Engineer: The target is an arthropod trans-1,2-dihydrobenzene-1,2-diol dehydrogenase, possibly one domain of it. The site spans helices, strands and loops, and the design is a 78-residue minibinder.

Target: MATKWGVASAGKISNDFVAAVRGMNSNEHEFVAIAARNLLSAESFASRHHIQKAYGSYEELAVDKEVEVVYIGCINSQYYSLAKLMMENGKHVLLEKPMTLSLKQTKALGEIARKHNRFLMEDSHTRITFEFRNSELSTAAKTFML

Starting design: SPDERRIARNILRMFKEMVERVRRNRRRGRDDSDETVRLRRILERMYDFLQEQGAYFPIDDDDREFFREVLREMKEVI

This is the structural model for those sequences.
């Protein structure tokens, strides 16, 4: 069953990731939505990569029930707030490790990831026990949290 | 949960396919192509993360050896 991806930010980093994954000719990954602050930018990105849904806000992406994992391709101060928004809305986040993310911000994202997975695990337990106990060891590691 | 394990396995296979693509490009003399440079950059950034979190990736014990193999192969091509 394919993993359903959302993409946050329509910049070069996001473009490179989507191009690489789509070039692999795999049925295990499907990009279903792209969001950017500018709807036209999201729509252009969606057209270029054959993505069905384009949003002009990250909040719309965060509440899209089809999206399981979000790739965050932004390189600016929005990185922290986007990761927080997505995880608080039940999304797993994959991101590039930003060189300038502070230790405080890294720890805060780890706490959000832990809190959110306890939320999601009302229906099932294994991910919380397995993933979030493990994620308490390194905040940088939580940036790959599923 | 089965969904979390499915997603984790799919992501590991994604990285392995990127490694195989780099290897194929090298065999074809295309090691400096735009695709190869892009793939290696992605793999390098993800390798550091997975190395730190390898023990905590949500996969079955049966998949731990596959996880280690993928990390080893990523290191070889970056």
């Amino acid at each position: 069953m394919a993993t359903k991806w959302g993409v946050a930010s329509a910049g070069k980093i996001s473009n490179d990731f989507v191009a690489a994954v789509r070039g692999m000719n795999s049925n295990e990954h499907e990009f279903v939505a792209i969001a950017a602050r500018n709807l036209l930018s999201a729509e252009s990105f969606a057209s270029r990569h054959h993505i069905q849904k384009a949003y002009g806000s990250y909040e719309e992406l965060a509440v899209d029930k089809e999206v399981e994992v979000v790739y965050i391709g932004c390189i600016n101060s929005q990185y922290y707030s986007l990761a927080k928004l997505m995880m608080e809305n039940g999304k797993h986040v994959l991101l590039e490790k930003p060189m300038t993310l502070s230790l405080k911000q890294t720890k805060a994202l780890g706490e959000i990831a832990r809190k959110h997975n306890r939320f999601l695990m009302e229906d099932s337990h294994t991910r919380i026990t397995f993933e979030f106990r493990n994620s308490e060891l390194s905040t940088a590691a939580k940036t790959f949290m599923l | 949960s089965p969904d979390e394990r499915r997603i984790a396995r799919n992501i590991l296979r994604m990285f392995k396919e990127m490694v195989e693509r780099v290897r194929r490009n090298r065999r074809r003399g295309r090691d400096d192509s735009d695709e190869t440079v892009r793939l290696r950059r992605i793999l390098e950034r993800m390798y550091d993360f997975l190395q730190e979190q390898g023990a905590y990736f949500p996969i079955d014990d049966d998949d731990r050896e596959f996880f280690r193999e993928v990390l080893r192969e990523m290191k070889e091509v970056i």

Analyst: Every structure and outcome here is computed, with no measured affinity behind it. Swapped residues are the binder's, and their contact partners are the target's.

Engineer: What happens with aspartate in place of Glu4, alanine in place of Arg13 and Phe15, and glutamine in place of Arg21?

Analyst: The predicted effect is negative, with no reliable placement. Losing Arg13's salt bridge to Glu28 or Arg21's hydrogen bond to the Gly23 backbone may contribute.

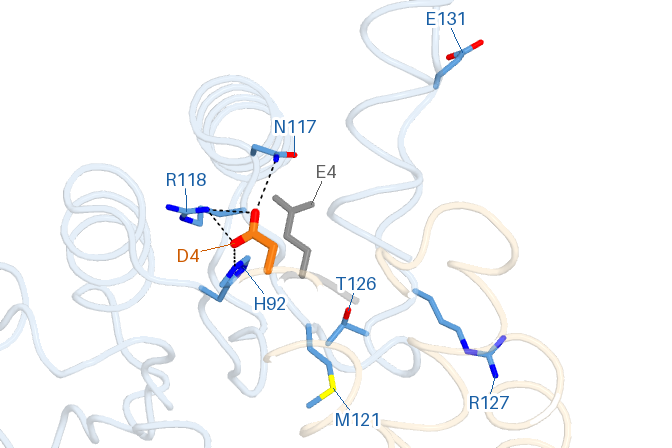
Aspartate in place of Glu4 near His92 and Arg127, with old side chains gray, new ones orange and target residues blue. Throughout, dashed lines are the polar contacts of just the one model drawn; only those that persist from model to model count as bonds in the text.

Engineer: And arginine in place of both Glu4 and Met46?

Analyst: That is predicted to improve binding, so both swaps stay. The binder shifts, and first-helix position 4 goes from grazing the target to packing against His92, Asn117, Arg118 and Phe119. Second-helix position 46 keeps Leu94 and adds a Glu96 salt bridge and a hydrogen bond to Leu95's backbone.

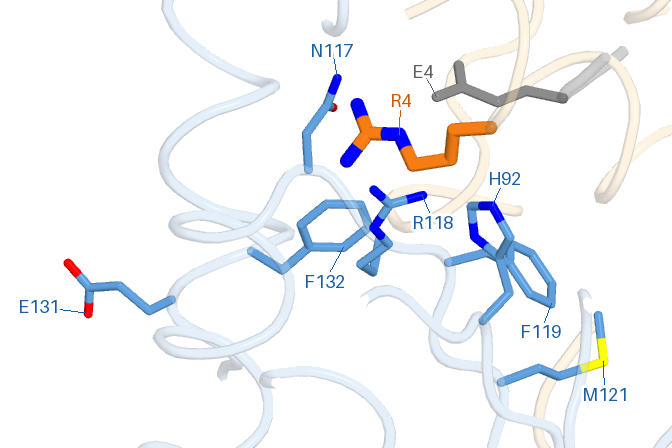
Arginine in place of Glu4, with target His92, Asn117, Arg118 and Phe119.

Engineer: Lysine in place of Glu52?

Analyst: It is predicted to be neutral and is dropped. Glutamate only brushed the target, and lysine's like charge near Arg127 apparently costs little.

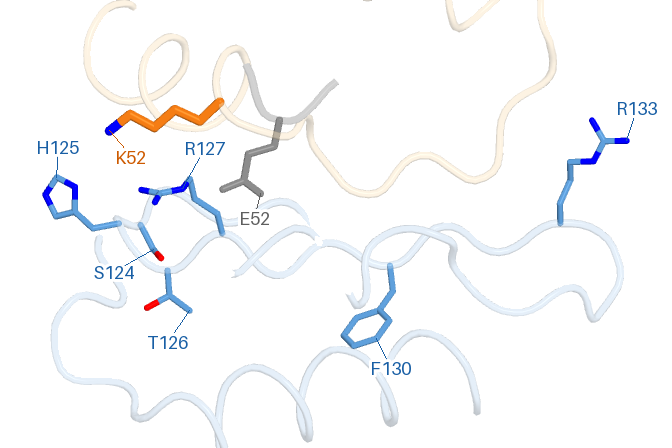
Lysine in place of Glu52, with target Ser124 and Arg127.

Engineer: What about serine in place of Asn10 and isoleucine in place of Arg46?

Analyst: Predicted binding is about level, so neither stays. Serine preserves the hydrogen bond to Thr3. Isoleucine gives up arginine's polar contacts and merely grazes Met121, suggesting the Glu96 bridge is dispensable.

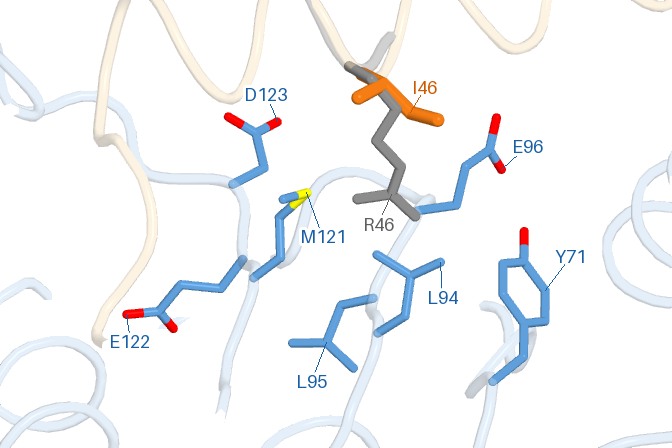
Isoleucine in place of Arg46, with target Leu95, Glu96 and Met121.

Engineer: Glutamine in place of Glu35 and valine in place of Ile42?

Analyst: These are expected to help, and both carry forward. Two marginal second-helix contacts firm up: glutamine hydrogen-bonds to Gly23's backbone, and valine packs against Asp16, Phe17 and Ala20. The smaller side chain may let the helix settle closer, as binder Arg41 and Arg45 gain salt bridges to Asp16.

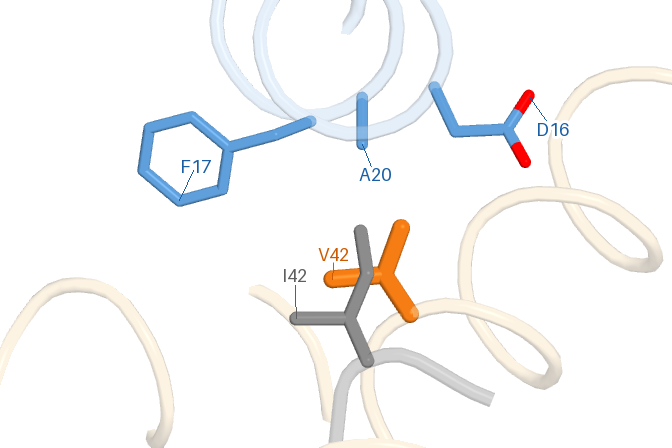
Valine in place of Ile42, with target Asp16, Phe17 and Ala20.

Engineer: Take glutamate in place of Arg13, asparagine in place of Phe15, tryptophan in place of Arg38 and methionine in place of Ala55.

Analyst: That is predicted to be strongly deleterious, leaving no dependable pose. Arg38 bridged to Asp16 and lay against Ala19 and Ala20, where tryptophan may be too bulky. The other three had little or no contact, but could share the blame.

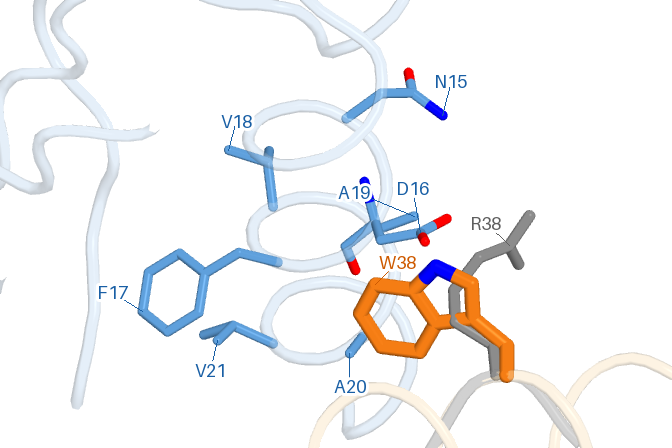
Tryptophan in place of Arg38, overlaid on the earlier pose, with target Asp16, Ala19 and Ala20.

Engineer: Tyrosine in place of Gln35, leucine in place of Arg38, arginine in place of Pro58 and phenylalanine in place of Arg64?

Analyst: The predicted effect is negligible, and none is kept. Leucine retains arginine's packing without the salt bridge, while tyrosine trades the Gly23 hydrogen bond for backbone bonds to Ala20 and Met24. Positions 58 and 64 make no lasting contact.

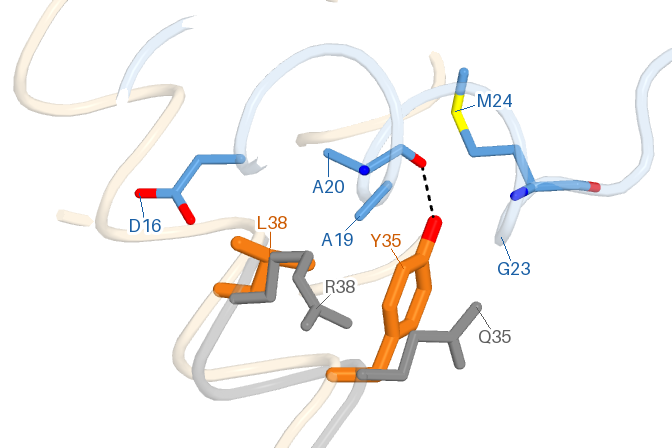
Leucine in place of Arg38 and tyrosine in place of Gln35, with target Asp16, Ala20 and Met24.

Engineer: How about valine in place of Phe15 and alanine in place of Pro58?

Analyst: They are expected to hurt. Position 15 loses a faint touch on Leu94, position 58 gains one on Phe132, and binder Arg4 leaves His92. Such small changes hardly explain the result.

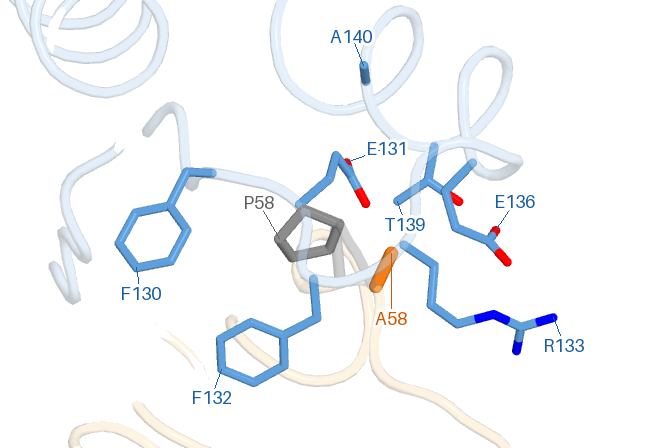
Alanine in place of Pro58, with target Phe132.

Engineer: Glutamate in place of Ile11 and Arg46, aspartate in place of Arg64, and glutamine in place of Phe67?

Analyst: These are predicted to impair binding severely, and no convincing complex forms. Ile11 packed against Trp5 and Phe119, a greasy setting for a charge, and glutamate at 46 could repel Glu96. The third-helix pair had no steady target contact.

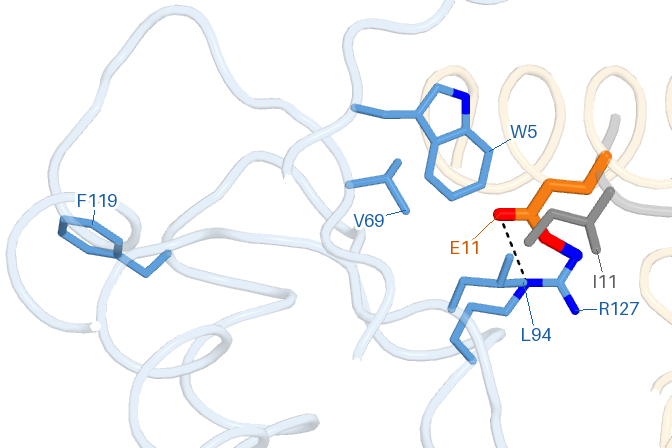
Glutamate in place of Ile11, with target Trp5 and Phe119.

Engineer: Histidine in place of Phe49 and isoleucine in place of Glu52?

Analyst: The pair is predicted to be neutral and is set aside. The binder shifts, moving position 49 from Lys97, Glu122 and Asp123 to Thr129 and Phe130. Position 52 stays out of contact.

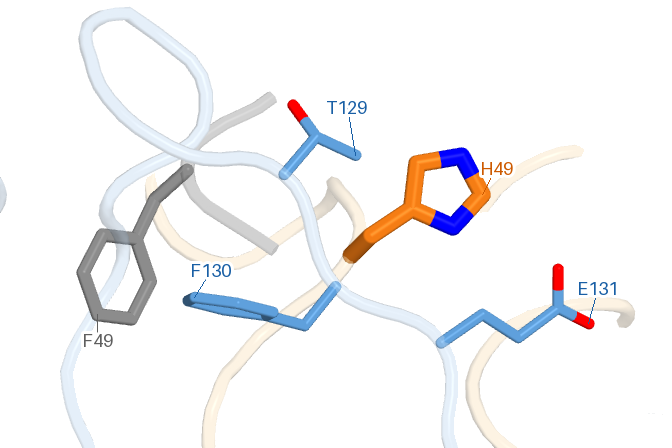
Histidine in place of Phe49, the old binder overlaid on the new pose, with target Thr129 and Phe130.

Engineer: Tyrosine in place of Leu39 and methionine in place of Glu52?

Analyst: This design is predicted to bind more weakly. Methionine finds no partner. Tyrosine keeps leucine's contacts with Ala20 and Met24, but its bulk may displace the binder, whose Arg21 loses Gly23 and Val42 loses Ala20.

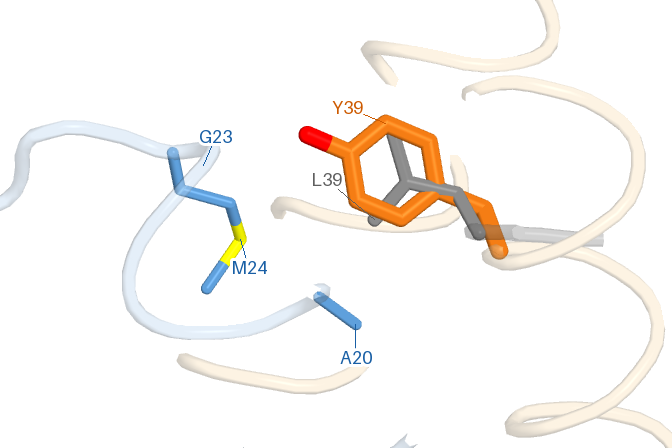
Tyrosine in place of Leu39, with target Ala20 and Met24.

Engineer: Leucine in place of Met14 and isoleucine in place of Arg38?

Analyst: Little change is predicted, so the best design so far stands. Leucine keeps Phe17, Val21 and His29 but loses Trp5. Isoleucine still covers Asp16 and Ala20, again suggesting that packing can suffice at 38.

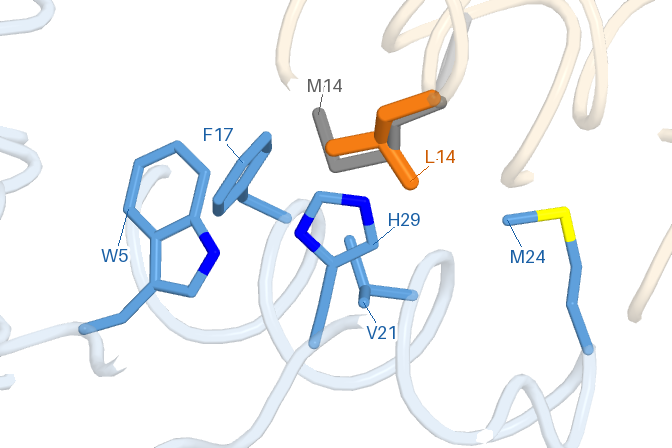
Leucine in place of Met14, with target Trp5, Phe17, Val21 and His29.

Engineer: Tryptophan in place of Arg6 and glutamine in place of Arg45?

Analyst: The predicted effect is negative. Tryptophan trades a Glu68 salt bridge for packing on Thr3, while glutamine loses the Asp16 bridge and scarcely reaches Ile13 and Glu96. These acidic patches probably prefer positive partners.

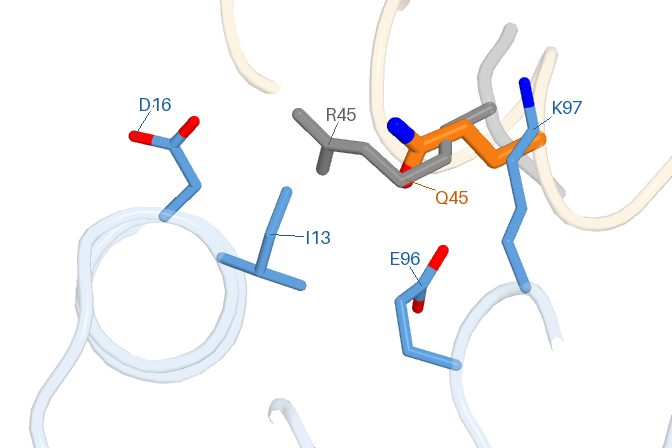
Glutamine in place of Arg45, with target Ile13, Asp16 and Glu96.

Engineer: Leucine in place of Met14, arginine in place of Glu17 and Tyr56, and valine in place of Phe49?

Analyst: This step is predicted to be beneficial, and all four carry forward. Arg17 keeps Met24 and adds a Glu28 salt bridge, a plausible but unisolated cause. Leucine packs as it did previously, valine trades Lys97 for Met121, and loop position 56 releases Phe130 and Phe132.

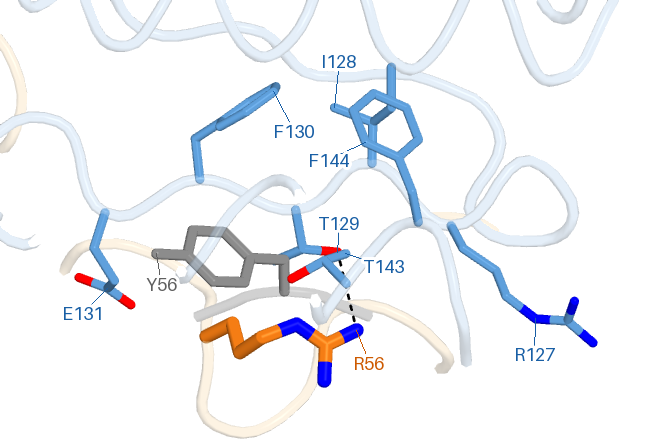
Arginine in place of Tyr56, with target Phe130 and Glu131.

Engineer: Threonine in place of Leu39 and glycine in place of Glu52?

Analyst: They are predicted to impair binding. Threonine loses Met24 and barely reaches Ala20. Glycine removes the hydrogen bond Glu52 now makes to Ser124, and may loosen the helix.

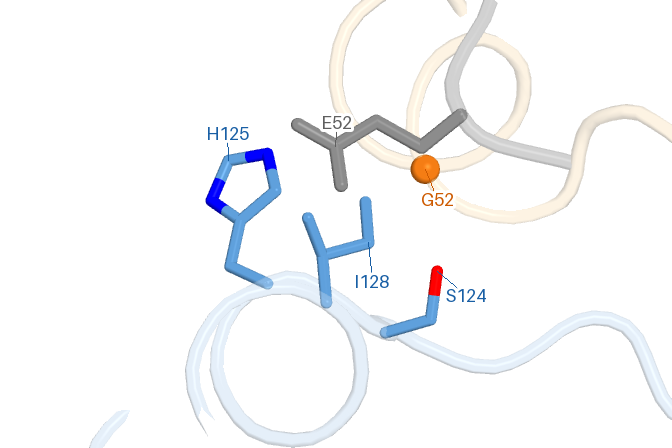
Glycine in place of Glu52, with target Ser124.

Engineer: Histidine in place of Arg46?

Analyst: This lone swap is predicted to improve binding and is kept. It gives up the Leu95 and Glu96 bonds, retains Met121 and gains Tyr71. A compact ring apparently suits this partly aromatic spot better than a long charged chain.

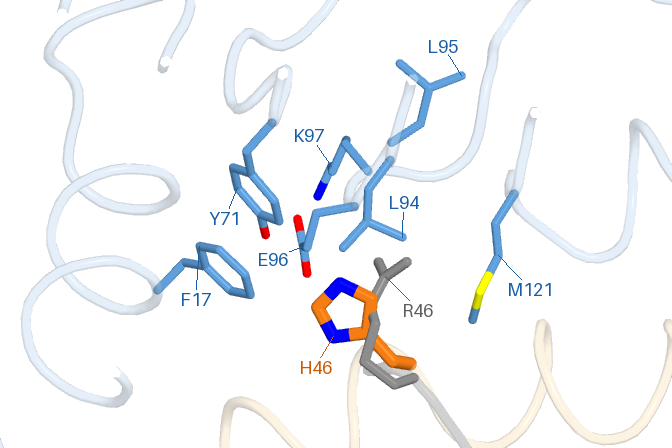
Histidine in place of Arg46, with target Tyr71, Glu96 and Met121.

Engineer: Valine in place of Arg17 and serine in place of Arg38?

Analyst: That design is predicted to bind far more weakly. Valine keeps Met24, but the bridges to Glu28 and Asp16 both go. Unlike leucine or isoleucine at 38, serine also surrenders most of the packing, which may compound the loss.

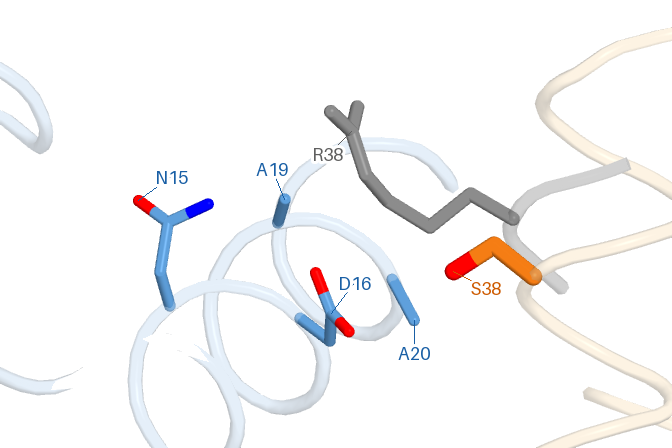
Serine in place of Arg38, with target Asp16, Ala19 and Ala20.

Engineer: Alanine in place of Arg4 and methionine in place of Val49?

Analyst: The predicted effect is neutral, so neither stays. Alanine still touches Arg118 and Phe119, suggesting arginine's charge is unnecessary there. Methionine keeps Met121 and Glu122 but loses Asp123.

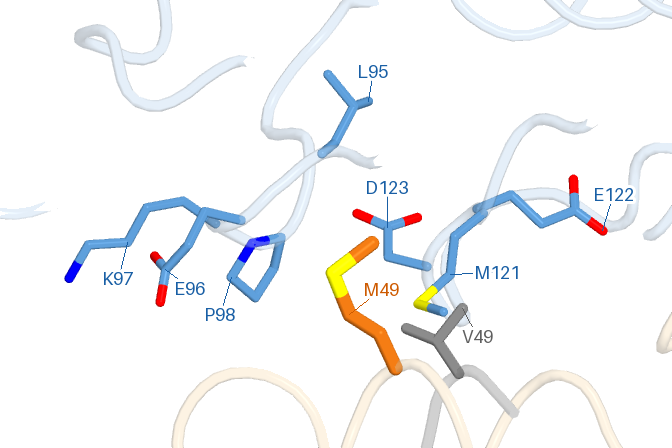
Methionine in place of Val49, with target Met121, Glu122 and Asp123.

Engineer: Tyrosine in place of both Val42 and Arg56?

Analyst: That is expected to hurt badly. Position 56 moves from Glu131 to Phe130 and Arg133. Tyr42 reaches Tyr71 but leaves Asp16 and Ala20, and binder Arg38 and Leu39 also lose Ala20, as though the ring pries the helix away.

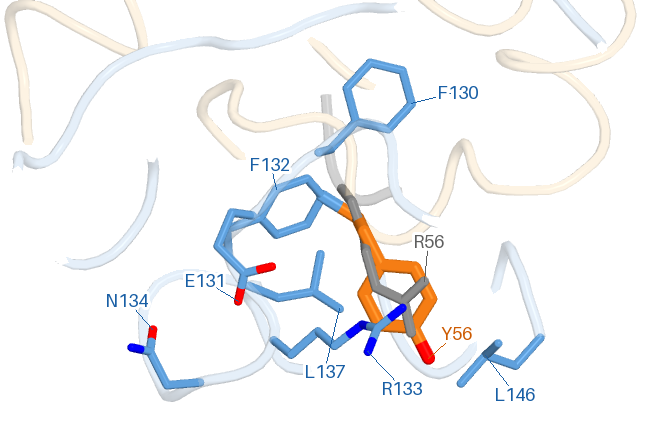
Tyrosine in place of Arg56, with target Phe130, Glu131 and Arg133.

Engineer: Which design is best overall?

Analyst: The one from the step that introduced His46. It also carries Arg4, Leu14, Arg17, Gln35, Val42, Val49 and Arg56, and is predicted to bind far more tightly than the start, with a confidently modelled interface.

Final design: SPDRRRIARNILRLFKRMVERVRRNRRRGRDDSDQTVRLRRVLERHYDVLQEQGARFPIDDDDREFFREVLREMKEVI

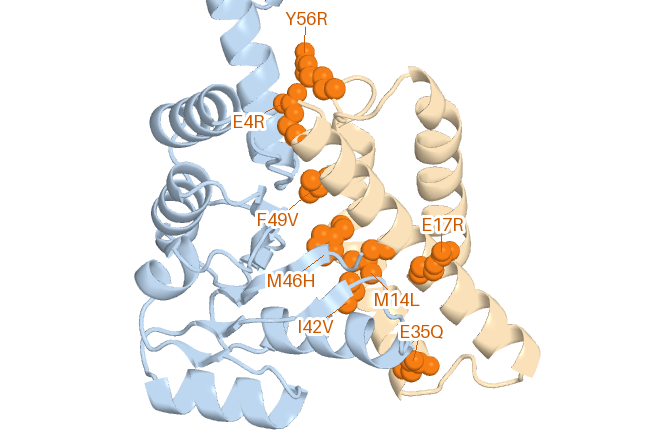
The final complex, with the target pale blue, the binder pale orange and changed side chains as orange spheres.

Engineer: So what does this target want?

Analyst: The predictions favor two helices with a nonpolar center. On the first, binder Ile7, Ile11 and Leu14 cover target Val69, Trp5, Phe119 and Phe17. On the second, Leu39 and a small Val42 fit against Ala20, and His46 meets Tyr71 and Met121. Around them, binder arginines at 6, 17 and 45 pair with target Glu68, Glu28 and Asp16, while Arg21 and Gln35 bond to Gly23's backbone. Position 38 suits arginine or a medium aliphatic chain.

The predictions argue against charge at 11, an acid at 46, bulky rings at 38, 39 or 42, and small polar side chains at 38 or 39, though each warning comes from swaps made in combination.